Designing a nanobody against a PqqD family protein

The target was a PqqD family protein from a Gammaproteobacteria bacterium.

Target sequence: MADYDLAMTVTRHIALSPKAICQEVHGEMVILDMESEQYFSLNEVGSKLWRLLESDSNLSLAIIGLLDQYEVEGNQLRRDVELLVAELISAGLVSESHVAN

Starting nanobody, numbered sequentially: QVQLQESGGGLVQAGGSLRLSCAASGGTGSPDVMGWFRQAPGKEREFVAASSRPFGLKYYADSVRGRFTISRDNAKNTVYLEMNSLKPEDTAVYYCAAGEKYTVLIEFYGSADFWGQGTQVTVSS

Co-folded model of the target and the binder:
Amino acid sequence: MADYDLAMTVTRHIALSPKAICQEVHGEMVILDMESEQYFSLNEVGSKLWRLLESDSNLSLAIIGLLDQYEVEGNQLRRDVELLVAELISAGLVSESHVAN
Amino acid sequence: QVQLQESGGGLVQAGGSLRLSCAASGGTGSPDVMGWFRQAPGKEREFVAASSRPFGLKYYADSVRGRFTISRDNAKNTVYLEMNSLKPEDTAVYYCAAGEKYTVLIEFYGSADFWGQGTQVTVSS
Repeated sequence: MADYDLAMTVTRHIALSPKAICQEVHGEMVILDMESEQYFSLNEVGSKLWRLLESDSNLSLAIIGLLDQYEVEGNQLRRDVELLVAELISAGLVSESHVAN
Repeated sequence: QVQLQESGGGLVQAGGSLRLSCAASGGTGSPDVMGWFRQAPGKEREFVAASSRPFGLKYYADSVRGRFTISRDNAKNTVYLEMNSLKPEDTAVYYCAAGEKYTVLIEFYGSADFWGQGTQVTVSS
């Protein structure tokens, strides 16, 4: 009976690659992946998301942090964040893990 | 279907600058990823740069890093390529490209779905 509650309460964590070198330039974040030597950048909002995840890898808390700063529809923000996370995973810049609550 | 129209190509001396533009139209929404490829005579088409909305994730080929800047105006569905410190080896036809909805940036590098007709950039020594 209680087992189904554990499957329903998973916390998603987005860990930043330790091989990503980051620097903020004029409000945008520049990212160099030392492994692939590929160069990426994120705009101001993407930079804020990166910093939130750097501070606390809990994805839900990062999304809440963005919702507190921006007047945007929550489902749209979540969809946009899912796209970005998929892009960052594909680039090898982050990895996702799950923690049972 | 998305239609892409490039502009801004031309002849410039080495060390000079150009700005390319590409406007997207005719789709059911903004493409998530837009970017640029180029093809020099006798060579395969190569990736130059791409940008994803709305977080402005950008990705550049090593050969243009630090010299080219991609930017995007989502309200106009337009992507720009600012090319600085141009070299003769940058001479190519530059193609605007876009992915289908939900295309991730890294997959765009290998599988863009829509293409413009190209604009010539010629850098003289």

All structures and binding outcomes here came from computational prediction, and none was measured in an experiment.

The first step combined K58S in the binder's CDR2 with Y102R and V104Y in CDR3, and was predicted to boost affinity greatly. Where valine had touched only target E87, the larger Y104 lay against helix residues A86, E87 and S90. S58 gave up lysine's salt bridge to target E28 but kept the backbone hydrogen bond to S41, and R102 made no steady contact. Binder Y60 and L105 also gained backbone hydrogen bonds, to target Y39 and E87 respectively. No substitution could be credited alone, and all three were carried forward.

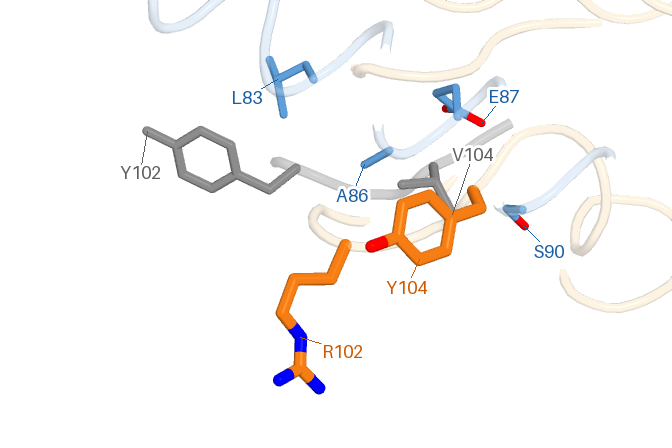
V104Y and Y102R near target L83, A86, E87 and S90, with old side chains gray, new ones orange and target residues blue. These views use one predicted model apiece and draw its polar contacts as dashes; the text goes by what most predictions agree on, which may be fewer bonds.

With F55N and L57Q in CDR2 and L105Y in CDR3, predicted engagement of the target waned sharply. The variant could not be placed reliably and was dropped. Binder F55 had sat among target V45, G46, L77, D80, V81 and L84, and L57 against F40, L42, L84, E87 and L88. Polar amides probably suited these largely hydrophobic surfaces poorly, though L105Y may also have contributed.

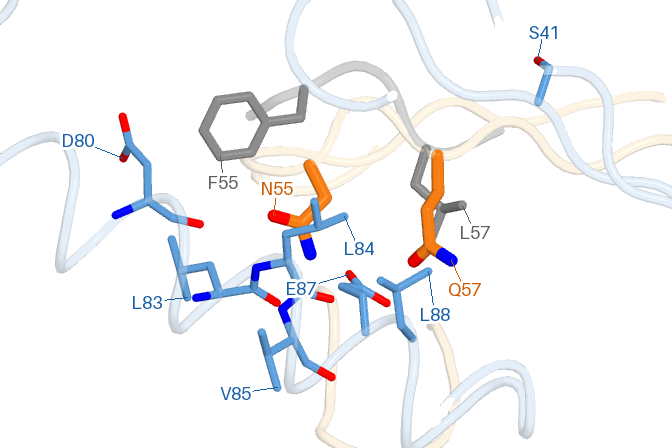
F55N and L57Q laid onto the earlier design's pose, near target L83, L84, E87 and L88.

Versus the best design so far, a variant with L57V, Y59V and I106Q was predicted to bind far worse. The shorter V57 no longer reached target F40, L84 or L88, and V59, lacking a hydroxyl, lost tyrosine's hydrogen bond to Q38. Binder Q106 formed its own bond to Q38, but this apparently did not compensate for thinner packing. The set was discarded.

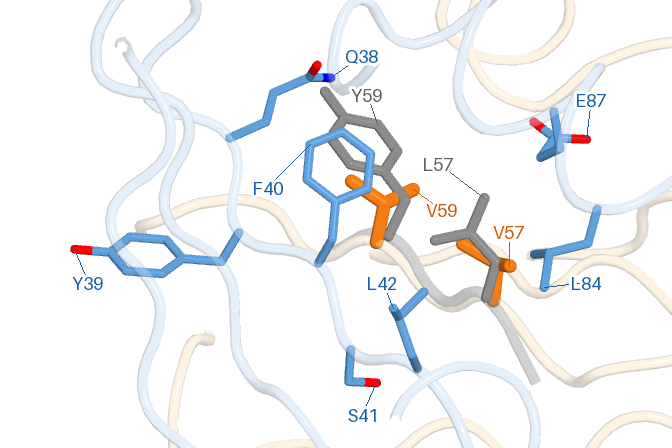
L57V and Y59V near target Q38, F40, L42, L84 and E87.

Adding S52L in CDR2 was expected to tighten binding. Serine had hydrogen-bonded to target E87, whereas leucine packed against L83, L84 and E87, and binder R53 regained a salt bridge to target D80. Covering the hydrophobic side of this helix seemed worth more than the small polar contact. L52 was kept.

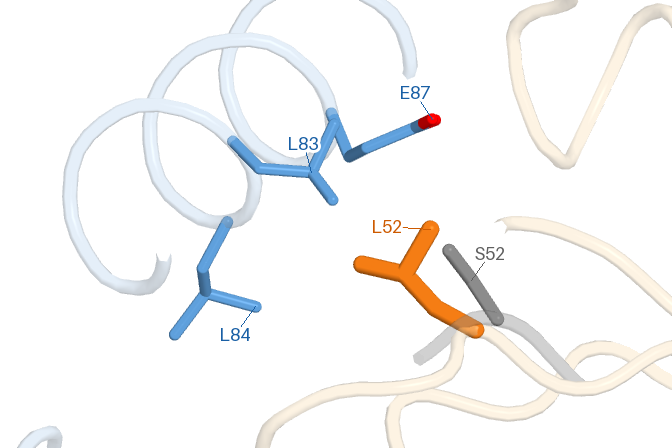
S52L beside target L83, L84 and E87.

The F55L substitution was predicted to compromise affinity severely. Phenylalanine had filled a pocket that by now included target L49 and L66, while its backbone bonded to N43. With leucine, no dependable complex emerged, suggesting that hydrophobicity was insufficient without the ring's size and flat shape. F55 stayed.

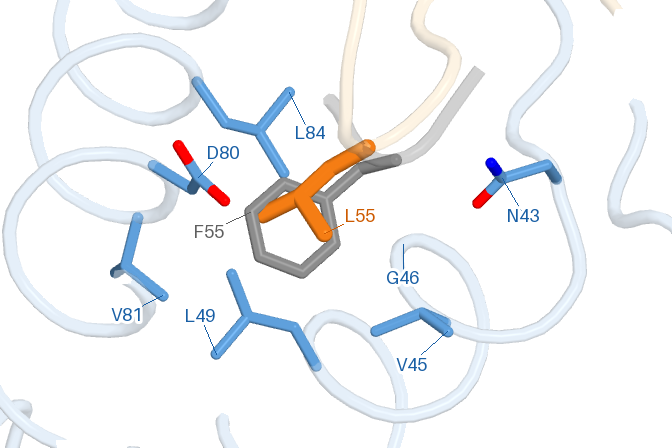
F55L among target N43, V45, G46, L49, D80, V81 and L84.

When S58E, Y59H and L105V were introduced together, modelled engagement fell steeply. The variant had no trustworthy pose and was set aside. Binder S58 and Y59 had lain along the target strand carrying Q38, F40 and S41, and the L105 backbone had bonded to target E87. Glutamate may have been repelled by target E28, the original lysine's partner, but the three effects could not be separated.

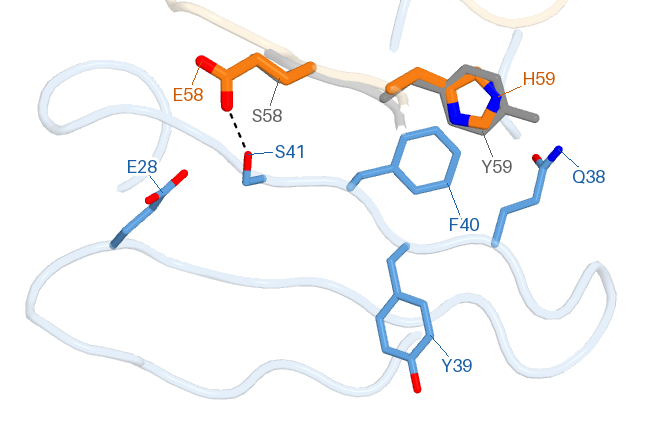
Y59H and S58E near target E28, Q38, F40 and S41.

A variant carrying F55I, Y104R and I106Q was computed to bind much worse than the best design so far. Binder I55 touched only target V45, D80 and L84 and lost the backbone bond to N43, while Q106 lost contact with target F40. R104 gained a salt bridge to target E87 and a hydrogen bond to the A86 backbone. Given the F55L result, an underfilled pocket was a plausible cause. None of the three was retained.

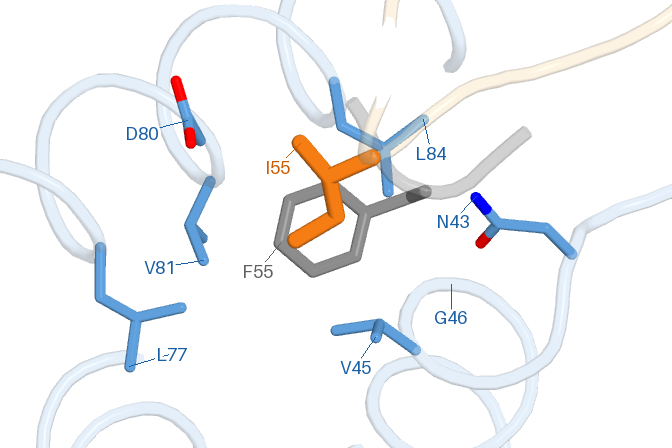
F55I among target N43, V45, G46, L77, D80, V81 and L84.

Adding D32S in CDR1 with R53D and S58N in CDR2 was expected to make binding far weaker. Binder position 32 lost its packing on target L83, and position 53 lost its salt bridge to D80, where aspartate would instead bring like charges together. N58 added a hydrogen bond to target S41, but the combination was rejected.

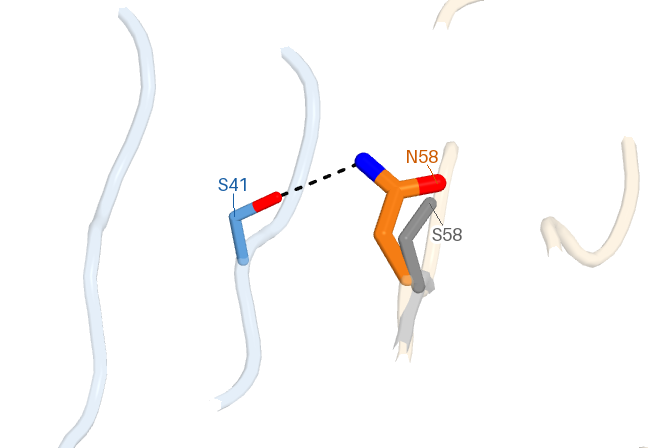
S58N beside target S41.

The G56L substitution in CDR2 was predicted to cut affinity drastically. Glycine had only grazed target S41, L42 and N43, yet the leucine variant found no convincing pose. The loop probably needed glycine's small size or backbone freedom between binder F55 and L57, so G56 remained.

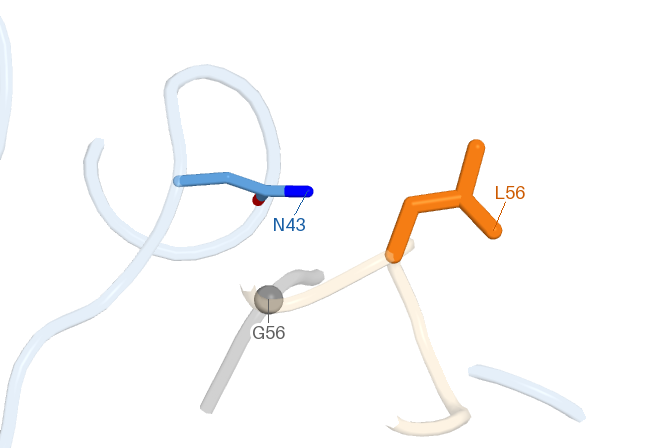
G56L beside target N43.

For V33F in CDR1, predicted engagement dropped markedly, and the variant's position on the target became uncertain. Valine had merely brushed target E87, so lost contacts did not explain this. The bulky ring may have crowded the neighbouring binder loops. V33 was retained.

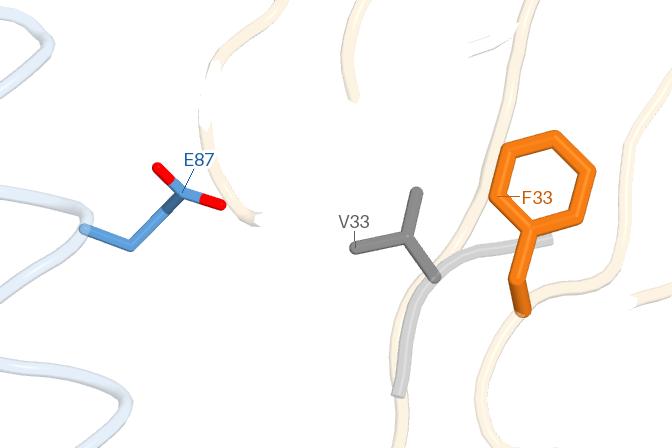
V33F near target E87.

Versus the best design so far, R53Y was predicted to bind far worse. Tyrosine made no steady contact in place of arginine's salt bridge to target D80. Binder L52 also lost its packing on target L84, and binder P54 its packing on L83, so the effect seemed to extend along the loop. R53 stayed.

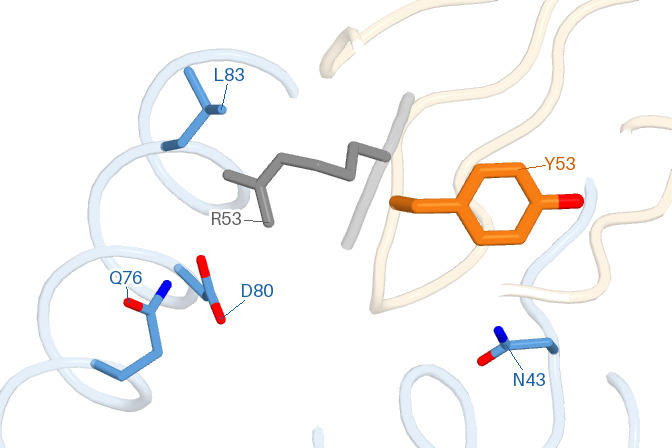
R53Y near target N43, Q76, D80 and L83.

Adding D32Y, P54I and I106L, one in each CDR, was expected to strengthen binding. Y32 traded packing on target L83 for a hydrogen bond to E87. I54 added target L84 to proline's contacts with D80 and L83, and L106 added Q38 to isoleucine's F40 and A91. Binder L52 lost L83 and L84, with I54 perhaps taking over that role. The R53 salt bridge vanished too, so it was evidently not indispensable. All three were carried forward, their individual contributions unresolved.

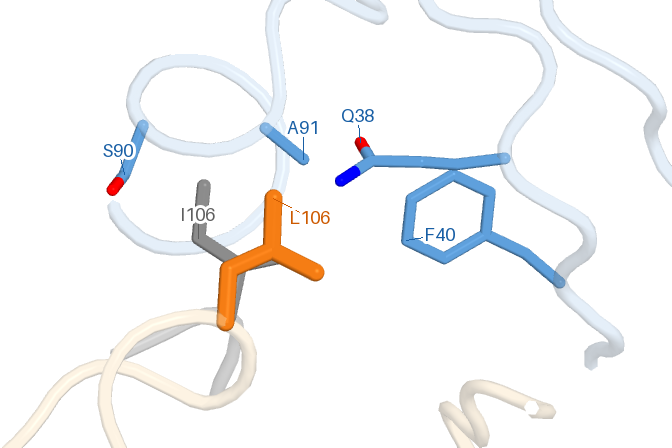
I106L near target Q38, F40, S90 and A91.

The L106Y substitution was predicted to lower affinity. Tyrosine kept target F40 and A91, lost Q38, and added packing and a hydrogen bond to the backbone at S90. The contacts gave no clear explanation, though leucine may have fitted better between strand and helix. L106 was kept.

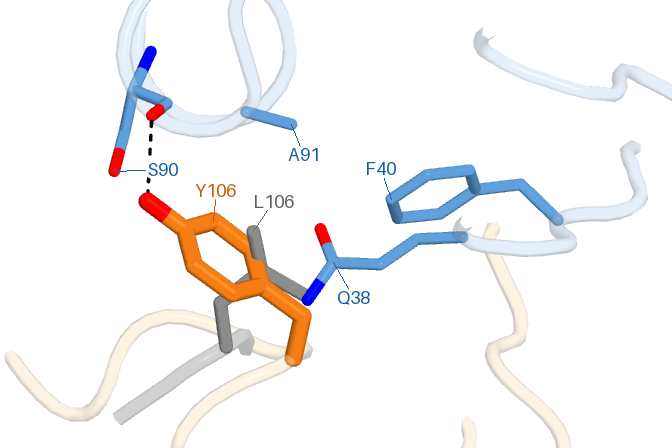
L106Y near target Q38, F40, S90 and A91.

Engagement by the S58T variant was predicted to wane. Threonine preserved the backbone pairing with target S41 and made further hydrogen bonds to it, but binder Y60 lost its own bond to S41. The new bonds may simply have displaced a useful one, and S58 stayed.

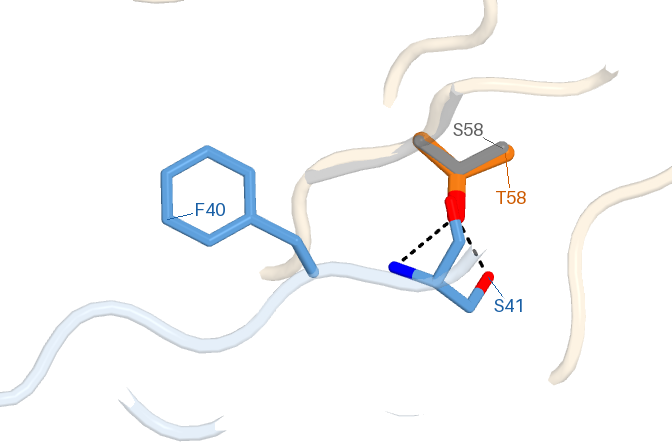
S58T near target F40 and S41.

Against the best design so far, Y109E in CDR3 was predicted to bind better. Neither tyrosine nor glutamate made steady contact with the target, so the interface offered no explanation, although an indirect effect on loop shape was possible. E109 was carried forward.

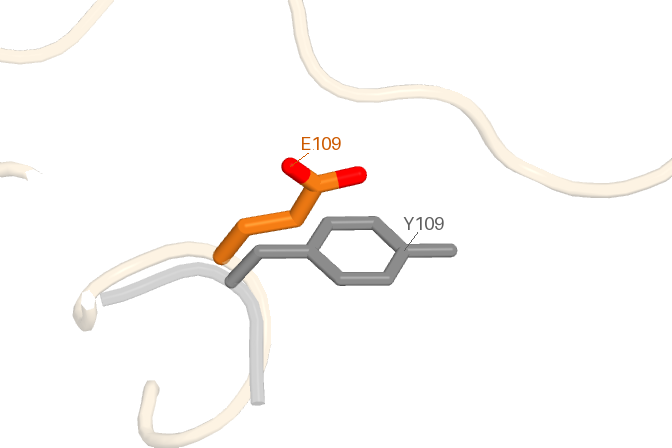
Y109E, with no target residue close enough to be drawn.

Adding L57S was expected to weaken binding greatly. Leucine had packed against target L42, L84 and L88, and the serine variant had no reliable pose. A small polar side chain presumably left that hydrophobic patch uncovered, consistent with the earlier variants containing glutamine or valine here. L57 remained.

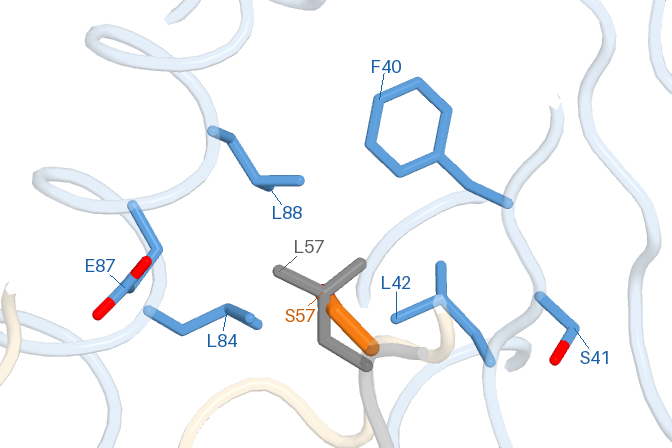
L57S laid onto the earlier design's pose, near target F40, L42, L84, E87 and L88.

The best design overall carried D32Y, S52L, P54I, K58S, Y102R, V104Y, I106L and Y109E. It had a confidently modelled interface and was predicted to bind far better than the starting nanobody.

Final sequence: QVQLQESGGGLVQAGGSLRLSCAASGGTGSPYVMGWFRQAPGKEREFVAASLRIFGLSYYADSVRGRFTISRDNAKNTVYLEMNSLKPEDTAVYYCAAGEKRTYLLEFEGSADFWGQGTQVTVSS

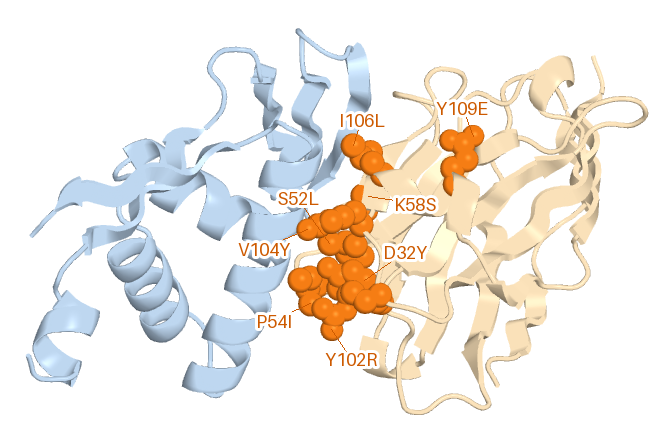
The final complex, with the target pale blue, the binder pale orange and side chains that differ from the start as orange spheres.

The predictions favored a hydrophobic CDR2 at the heart of the interface: phenylalanine at binder position 55 in the pocket around target V45, V81 and L84, glycine at 56, and leucine at 57 against target L42, L84 and L88. Beside these, binder S58, Y59 and framework Y60 followed the target strand from Q38 to S41, combining backbone hydrogen bonds with aromatic packing. The target helix from D80 to A91 was best covered by leucine at binder 52, isoleucine at 54, tyrosines at 32 and 104, and leucine at 106, with the L105 backbone bonding to target E87. Several of these were introduced only in combination.

The predictions argued against smaller or polar side chains at binder 55 and 57, added bulk at 33 and 56, threonine at 58, tyrosine at 106, and replacing R53 with tyrosine or, less certainly, aspartate. Extra hydrogen bonds did not by themselves improve predicted binding, especially where hydrophobic packing was lost.